# Editing a minibinder against a Nostoc histidine kinase

Target, a histidine kinase from Nostoc: MTSDIKPIFAILTDEGSAIDWNRLLTEILNAFDCSTGSIHTLDQDSQLLHLKAYQGIPELLLPKMTLIPIGKGMAGVAAERKRPVQICNLQTDESGVARPSAKETKVEGSIAVPLMLNGRLHGILGIAKPVPYEFTPQEEETLIEIGEAISWKIVS

Starting binder: ETAEEKREKLLEKLFKSLEKDGKVDSETSKEFLEIASVFIDDEDLKKFVRKNAKKEDDSLNLEEFKELFRLFAENGNIGQFFFFVAFYFGN

A model of the two together, with the target as the first chain:
């Protein structure tokens, strides 16, 4: 359950300020009660996702995630498909969308959300909980809207 | 279904996304053990690493991969391990 997304949009709608990427990520993690996350932005020339913010990731592992090709891992797959991907959906049907069922089980909760604006990819947001959890369609929609606001701030 | 059973199914999905011919290759396996040692500093992990180093083929099969998972479940932050591995290495 999200607690409050107003601080996120306060950061993203503040005219005249560059994005404070780490503060933005902290507010997103707080709103979704997550302890781990990252933000990558897409370099349009190289088509690589560049790390801009992280939390809850050991520093010894940072070199392994600084640059992510599209298509690699959950992050790269979400970027490639331009749709959210949750950890429970690593091997989904050909549509790339999880199909809920009455017997669906919860697994360790993480989601990769593409930062999209006007059909264009600008980055990837990843957030995770240390417990079994599946993000709801409403939570996914809110994360998509946050991603659109981030993308707008990037291009403006 | 128990939390452990759910995590084992997730582990099998992750293994399937990483394996070729039933094994995680040597290069990827070494990286995996390196990542594991960042999340846990434990005698059982050290024994696992020494046992794997004695093999002629230091790739990880499914059962060895599951053993590593069990060590995390007993001694480490399992959520951070799955997040990092799935998010940046899985398919």
């Amino acid at each position: 359950m999200t607690s409050d997304i107003k601080p996120i949009f306060a950061i993203l709608t503040d005219e005249g300020s560059a994005i404070d990427w780490n503060r933005l990520l902290t507010e997103i993690l707080n709103a979704f009660d997550c302890s781990t996350g990252s933000i990558h932005t897409l370099d349009q020339d190289s088509q690589l996702l560049h790390l801009k913010a992280y939390q809850g990731i050991p520093e010894l592992l940072l070199p392994k995630m600084t640059l992510i090709p599209i298509g690699k891992g959950m992050a790269g797959v979400a970027a490639e498909r331009k749709r959210p991907v949750q950890i429970c959906n690593l091997q989904t049907d050909e549509s790339g969308v999880a199909r809920p069922s009455a017997k669906e089980t919860k697994v360790e909760g993480s989601i990769a959300v593409p930062l999209m604006l006007n059909g264009r990819l600008h980055g990837i947001l990843g957030i995770a909980k240390p417990v079994p959890y599946e993000f709801t369609p409403q939570e996914e929609e809110t994360l998509i809207e946050i991603g659109e606001a981030i993308s707008w701030k990037i291009v403006s | 279904e128990t939390a452990e059973e759910k995590r084992e199914k997730l582990l099998e999905k992750l293994f399937k996304s990483l394996e070729k011919d039933g094994k995680v290759d040597s290069e990827t396996s070494k990286e995996f053990l390196e990542i594991a040692s960042v999340f846990i500093d434990d005698e059982d992990l050290k024994k696992f690493v020494r046992k794997n180093a004695k093999k002629e083929d230091d790739s990880l099969n499914l059962e060895e991969f599951k053993e590593l998972f069990r060590l995390f479940a007993e001694n480490g932050n399992i959520g951070q391990f799955f997040f990092f591995v799935a998010f940046y290495f899985g398919n």

All structures and binding outcomes here are computed predictions, not measurements.

## 1. Glu1Asp

Problem: Is the binder's Glu1Asp mutant predicted to bind more strongly than the starting design, our template?

Solution: No, the two are predicted to be about equivalent. Binder Glu1, at the tip of the chain, only grazes target Thr105, and the shorter aspartate finds no lasting partner. There seems to be little to lose here. The template stays.

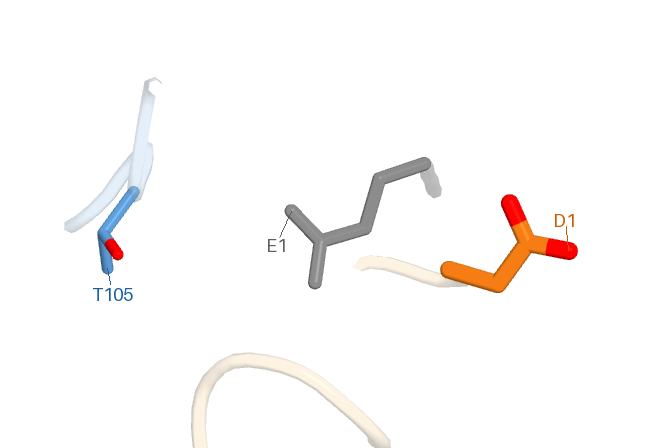
Glu1Asp near target Thr105, with the old side chain gray, the new one orange and the target's residues blue. Only one of the repeated predictions is pictured each time, with dashes for its possible hydrogen bonds; a bond that most other predictions lack is treated as absent in the text.

## 2. Phe84Met

Problem: Indicate whether Phe84Met raises, lowers or preserves predicted binding.

Solution: It preserves predicted binding. In binder helix 5, methionine rests against target Ile57, Leu61 and Met65, just as phenylalanine does. A long, flexible nonpolar chain apparently covers this greasy patch about as well as a ring. The template keeps Phe84.

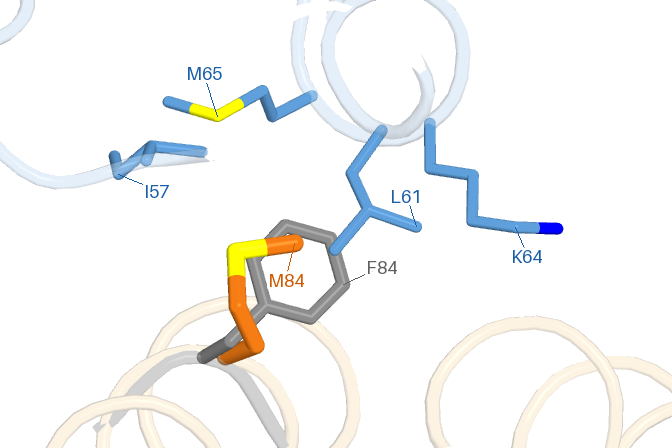
Phe84Met with target Ile57, Leu61, Lys64 and Met65.

## 3. Leu10Asp and Ala86Lys

Problem: If the mutant with Leu10Asp and Ala86Lys were built, would it beat the template at binding?

Solution: Probably not; they are predicted to be even. Binder position 10, in helix 1, trades target Ile87 and Val107 for the more polar Thr105. Binder position 86, in helix 5, leaves target Ile87 but keeps its backbone hydrogen bond with target Met74.

The pose shifts, breaking binder Arg7's salt bridge to target Glu108, while binder Phe87 and Tyr88 reach target Ser110 and Ile57, respectively. Gains may offset losses, and neither edit is kept.

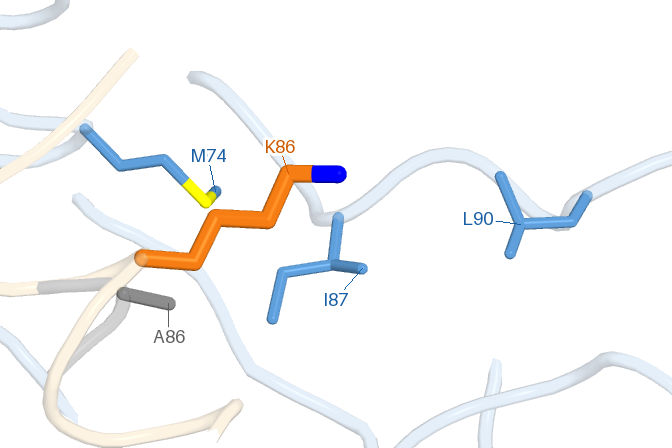
Ala86Lys with target Met74, Ile87 and Leu90.

## 4. Ser17Gly and Val38Ile

Problem: Say what Ser17Gly and Val38Ile together do to the interaction.

Solution: Nothing notable; the modelled interaction holds. Glycine removes binder helix 1's faint contact with target Gln91. In a binder loop, Ile38 stays against target Leu60 and Leu61 but loses target Pro58, so keeping this position nonpolar may be enough. The template is unchanged.

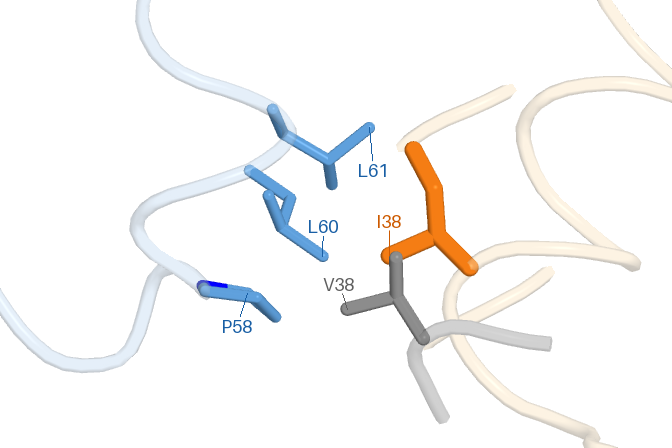
Val38Ile with target Pro58, Leu60 and Leu61.

## 5. Ile35Lys and Phe87Ile

Problem: Do Ile35Lys and Phe87Ile leave binding intact?

Solution: No, they impair predicted binding and are dropped. In the template, Ile35 of helix 2 lies against target Leu61 and Lys64, while binder Phe87 covers target Ala75 and Gly126 and bonds to the backbone of target Met74.

The mutant cannot be placed reliably, so its contacts are unknown. A positive charge near target Lys64, the missing ring, or both could be responsible.

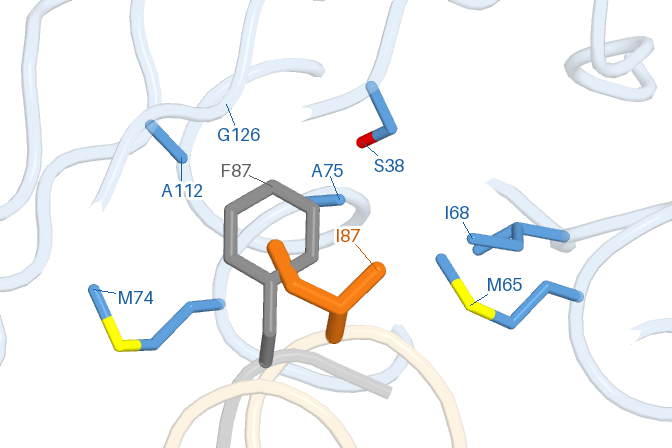
Phe87Ile with target residues including Met74, Ala75, Ala112 and Gly126.

## 6. Glu31Arg

Problem: Is the Glu31Arg mutant a stronger binder than the template?

Solution: No, it is predicted to be weaker. Binder Glu31, in helix 2, lightly brushes target Lys64, so reversing its charge may turn attraction into repulsion. The mutant's pose is too uncertain to confirm this, and the template keeps Glu31.

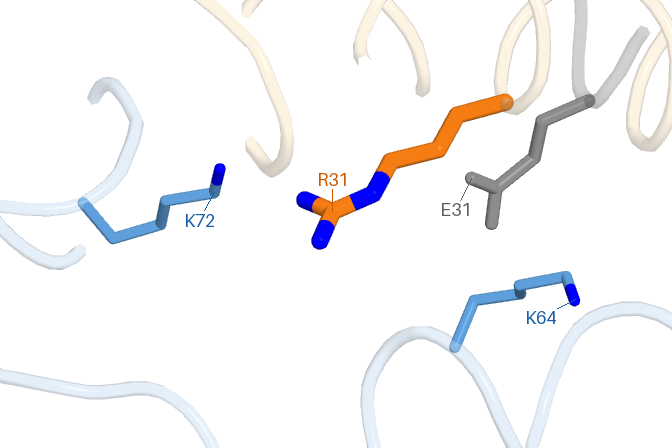
Glu31Arg with target Lys64 and Lys72.

## 7. Leu18Phe

Problem: Indicate whether Leu18Phe raises, lowers or preserves binding.

Solution: It raises predicted binding greatly, and this mutant becomes the template. Binder Leu18, in helix 1, has no stable contact, whereas phenylalanine reaches target Leu60, Leu61 and Lys64. The larger ring plausibly suits the surface formed by the leucines and the lysine's hydrocarbon stem.

The binder also settles differently: its Glu31 and Phe32 meet target Leu60, and its Ser17 backbone hydrogen-bonds to target Lys64. Binder Ile35 leaves that lysine, and salt bridges from binder Arg7 and Glu34 to target Glu108 and Lys64, respectively, disappear. The new packing appears to outweigh these losses.

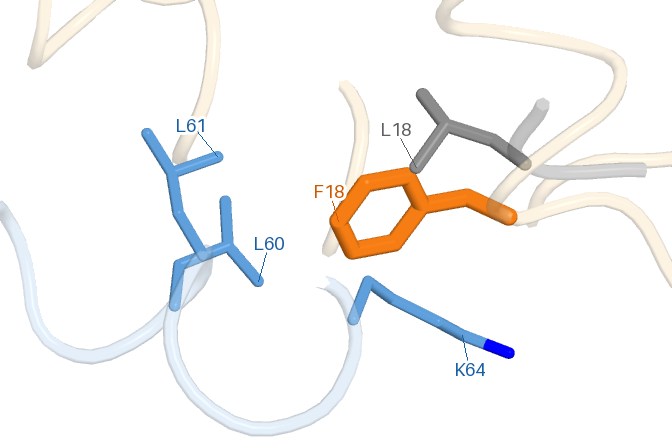
Leu18Phe with target Leu60, Leu61 and Lys64, the earlier binder overlaid on the mutant's pose.

## 8. Phe72Tyr and Gln80Arg

Problem: If built, would the mutant with Phe72Tyr and Gln80Arg outperform the template?

Solution: Most likely, yes; predicted binding is far better, and both edits join Leu18Phe in the template. Binder Gln80, in helix 5, simply leans on target Glu108. The longer, positive arginine adds a salt bridge to it and a hydrogen bond to the backbone of target Gly56. The backbones of binder Gly79 and Glu1 also gain hydrogen bonds to target Glu108 and Gln91, respectively.

Binder position 72, in helix 4, makes no lasting contact before or after. Arginine is thus the likelier contributor, but neither edit is tested alone.

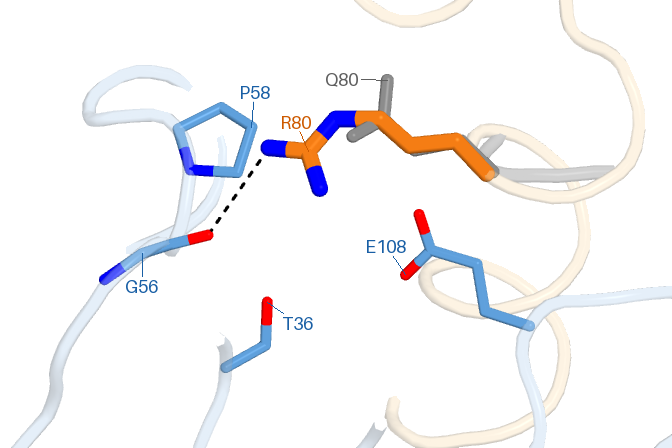
Gln80Arg with target Thr36, Gly56, Pro58 and Glu108.

## 9. Ser17Met

Problem: Say what Ser17Met does to the interaction.

Solution: It loosens the predicted interaction sharply and is discarded. Binder position 17 keeps its backbone hydrogen bond to target Lys64, so the local contact does not explain the drop.

Elsewhere, binder Glu1 loses target Gln91, and binder Lys6 and Leu10 leave target Leu90. The bulkier methionine may displace helix 1, at a cost that new contacts with target His40, Leu60 and Met65 do not repay.

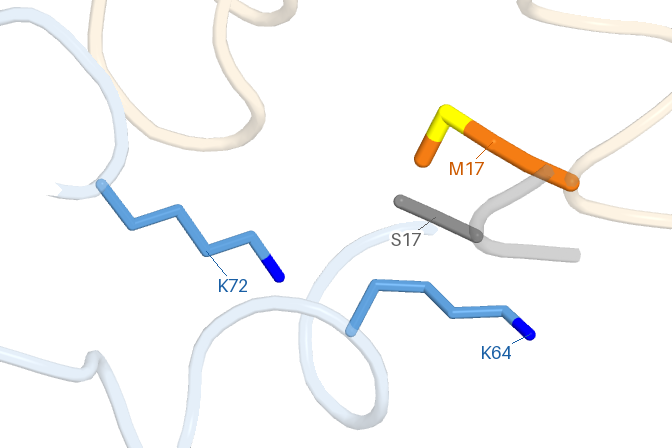
Ser17Met with target Lys64 and Lys72.

## 10. Ile35Val and Phe87Met

Problem: Do Ile35Val and Phe87Met leave binding intact?

Solution: No, they severely impair predicted binding, so the template stands. The binder's shorter Val35 holds target Pro58 but no longer reaches target Leu61. Binder Met87 keeps the backbone bonds with target Met74 and Ala75, yet loses the ring's contacts with target Ser110, Ile111 and Gly126.

Either edit may leave its site underfilled. The start of the binder chain also loses contacts with target Leu90, Gln91 and Thr105.

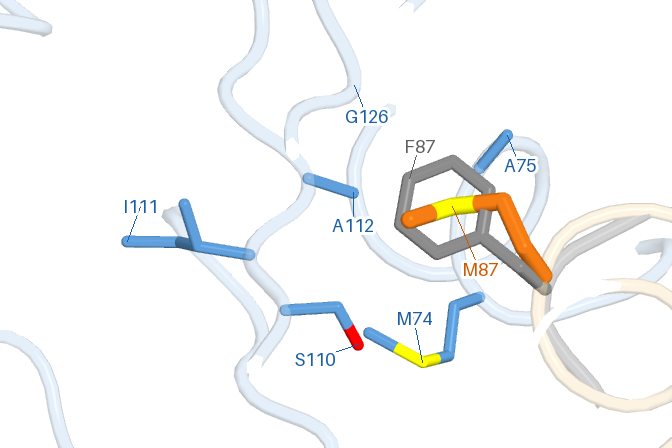
Phe87Met with target Met74, Ala75, Ser110, Ile111, Ala112 and Gly126.

## 11. Leu10Phe and Gly79Met

Problem: Does the mutant with Leu10Phe and Gly79Met bind more strongly than the template?

Solution: No, it is predicted to be far weaker and is set aside. Binder Phe10 loses leucine's contact with target Leu90. In binder helix 5, Met79 touches target Val107 but gives up glycine's backbone bond with target Glu108.

Having no side chain may let glycine approach closely, though the edits' effects cannot be separated. The binder's hydrogen bonds to target Gln91 and Thr105 also go.

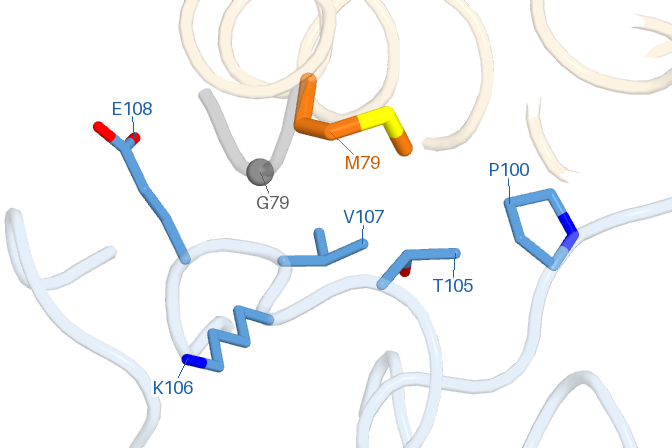
Gly79Met with target Pro100, Thr105, Lys106, Val107 and Glu108.

## 12. Thr2Leu and Phe84Ile

Problem: Indicate whether Thr2Leu with Phe84Ile raises, lowers or preserves binding.

Solution: The pair lowers predicted binding greatly and is not kept. In the binder's opening loop, position 2 swaps a glancing touch on target Gln91 for a backbone bond with target Thr105 and packing against target Val107, while nearby binder residues lose contacts.

Binder Phe84 sits against target Thr36, Ile57, Pro58 and Leu61, but isoleucine only skims this patch. Since methionine is tolerated in the earlier pose, reach or shape may matter more than aromaticity, although Thr2Leu could share the blame.

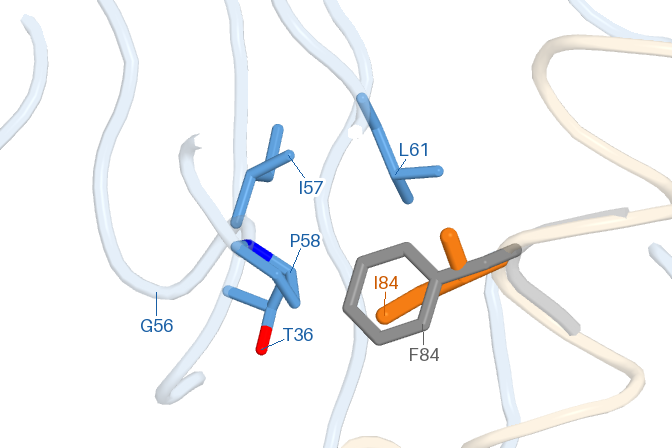
Phe84Ile with target Thr36, Gly56, Ile57, Pro58 and Leu61.

## 13. Arg7Gln

Problem: Assuming the Arg7Gln mutant were built, would it beat the template?

Solution: Probably not; their computed binding is about even. In binder helix 1, glutamine both touches and hydrogen-bonds to target Thr105, as arginine does. This suggests that a long polar side chain suffices without a charge. The template retains Arg7.

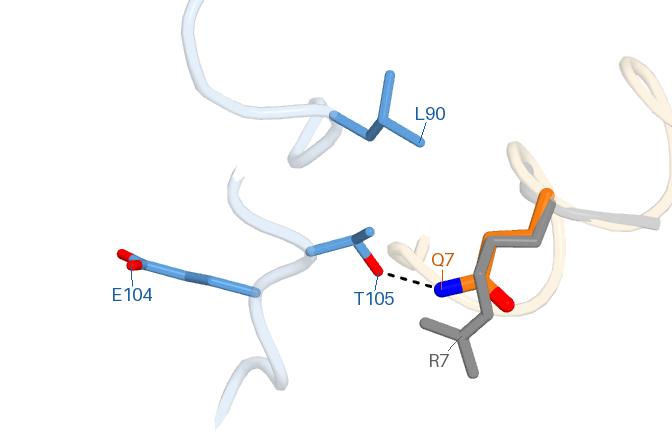
Arg7Gln with target Leu90, Glu104 and Thr105.

## 14. Ile35Val and Asn77Arg

Problem: Say what Ile35Val and Asn77Arg do to the interaction.

Solution: They greatly loosen the modelled interaction, and neither is adopted. Binder Val35 again falls short of target Leu61. Binder loop position 77, previously without a steady partner, just grazes target Lys106 and Pro132, and the start of the chain again loses contacts. The recurring loss casts suspicion on valine, but arginine near a lysine may also be unfavorable.

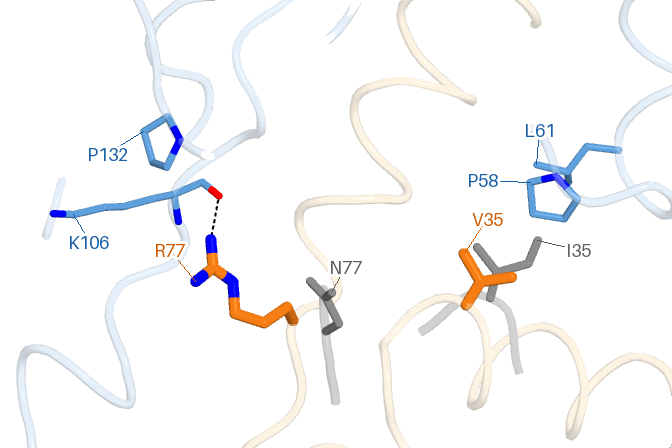
Ile35Val and Asn77Arg with target Pro58, Leu61, Lys106 and Pro132.

## 15. Asn77Arg and Phe87Met

Problem: Do Asn77Arg and Phe87Met leave binding intact?

Solution: No, predicted binding falls steeply, and the template stays. Binder Arg77 finds no stable partner, and binder Met87 again misses target Ser110, Ile111 and Gly126. Contacts form with target His40 and Val107, while others at the start of the binder vanish.

Losing the ring is a plausible cause, but Ile35Val, Asn77Arg and Phe87Met appear only in pairs, so their separate costs are unknown.

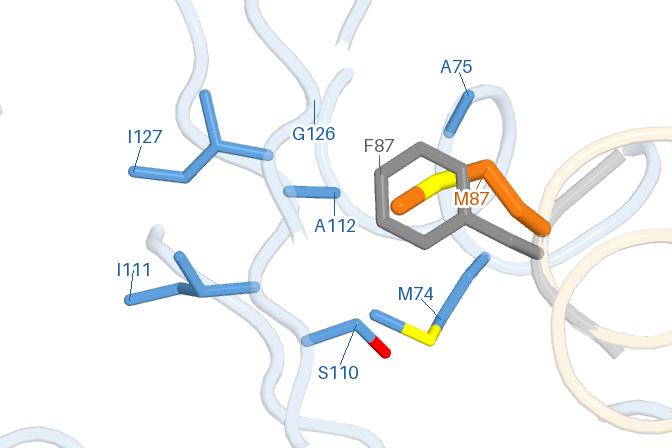
Phe87Met with target residues including Met74, Ser110, Ile111, Gly126 and Ile127.

## 16. Arg80Lys and Phe82Trp

Problem: Is the mutant with Arg80Lys and Phe82Trp a stronger binder than the template?

Solution: No, it is predicted to be much weaker and is dropped. Binder Lys80 still touches target Glu108 but loses both the salt bridge and the hydrogen bond to target Gly56. Arginine's broad, forked tip may bridge groups that lysine cannot.

Also in binder helix 5, the bulkier Trp82 leaves target Leu90 and scarcely reaches target Val107. Binder Glu1, Lys6 and Leu10 lose contacts too, and either edit could be responsible.

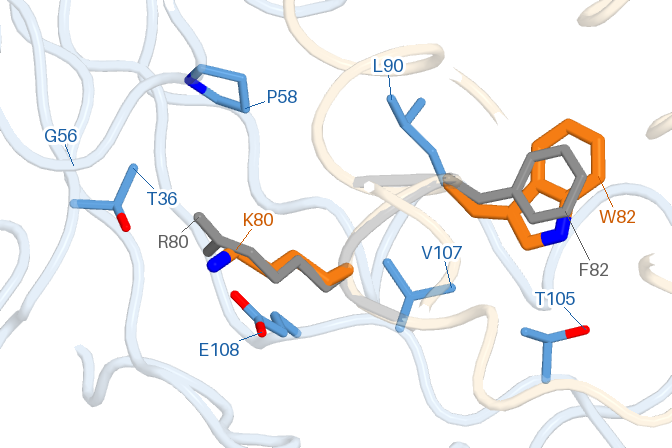
Arg80Lys and Phe82Trp with target residues including Gly56, Leu90, Val107 and Glu108.

## What the predictions favor

The best design carries Leu18Phe, Phe72Tyr and Gln80Arg. Its interface is modelled with confidence, and it is predicted to bind far better than the start.

Final binder: ETAEEKREKLLEKLFKSFEKDGKVDSETSKEFLEIASVFIDDEDLKKFVRKNAKKEDDSLNLEEFKELFRLYAENGNIGRFFFFVAFYFGN

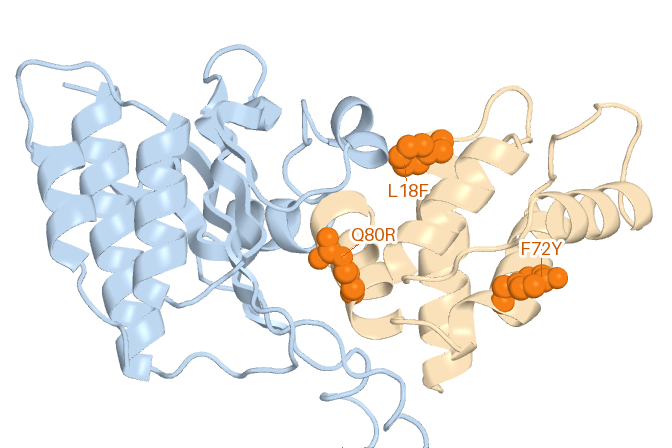
The final complex, with the target pale blue, the binder pale orange, and Leu18Phe, Phe72Tyr and Gln80Arg as orange spheres.

The predictions favor large nonpolar side chains over target Ile57, Pro58, Leu60 and Leu61. Phenylalanine at binder position 18 has the clearest support, with isoleucine at 35 and phenylalanine at 84 completing the cover. Binder helix 5 carries much of the remaining interface through its aromatic residues, notably Phe87, whose ring reaches target Ser110, Ile111 and Gly126 while its backbone pairs with target Met74 and Ala75.

Beside target Glu108, the models favor arginine at binder position 80 and glycine at 79. Binder position 7 accepts either arginine or glutamine.

The predictions argue against methionine at binder position 17 and, in the starting pose, arginine at 31. With the caution that paired edits require, they also discourage shortening or charging position 35, isoleucine at 84, removing the ring at 87, lysine at 80, and extra bulk at 10, 79 or 82.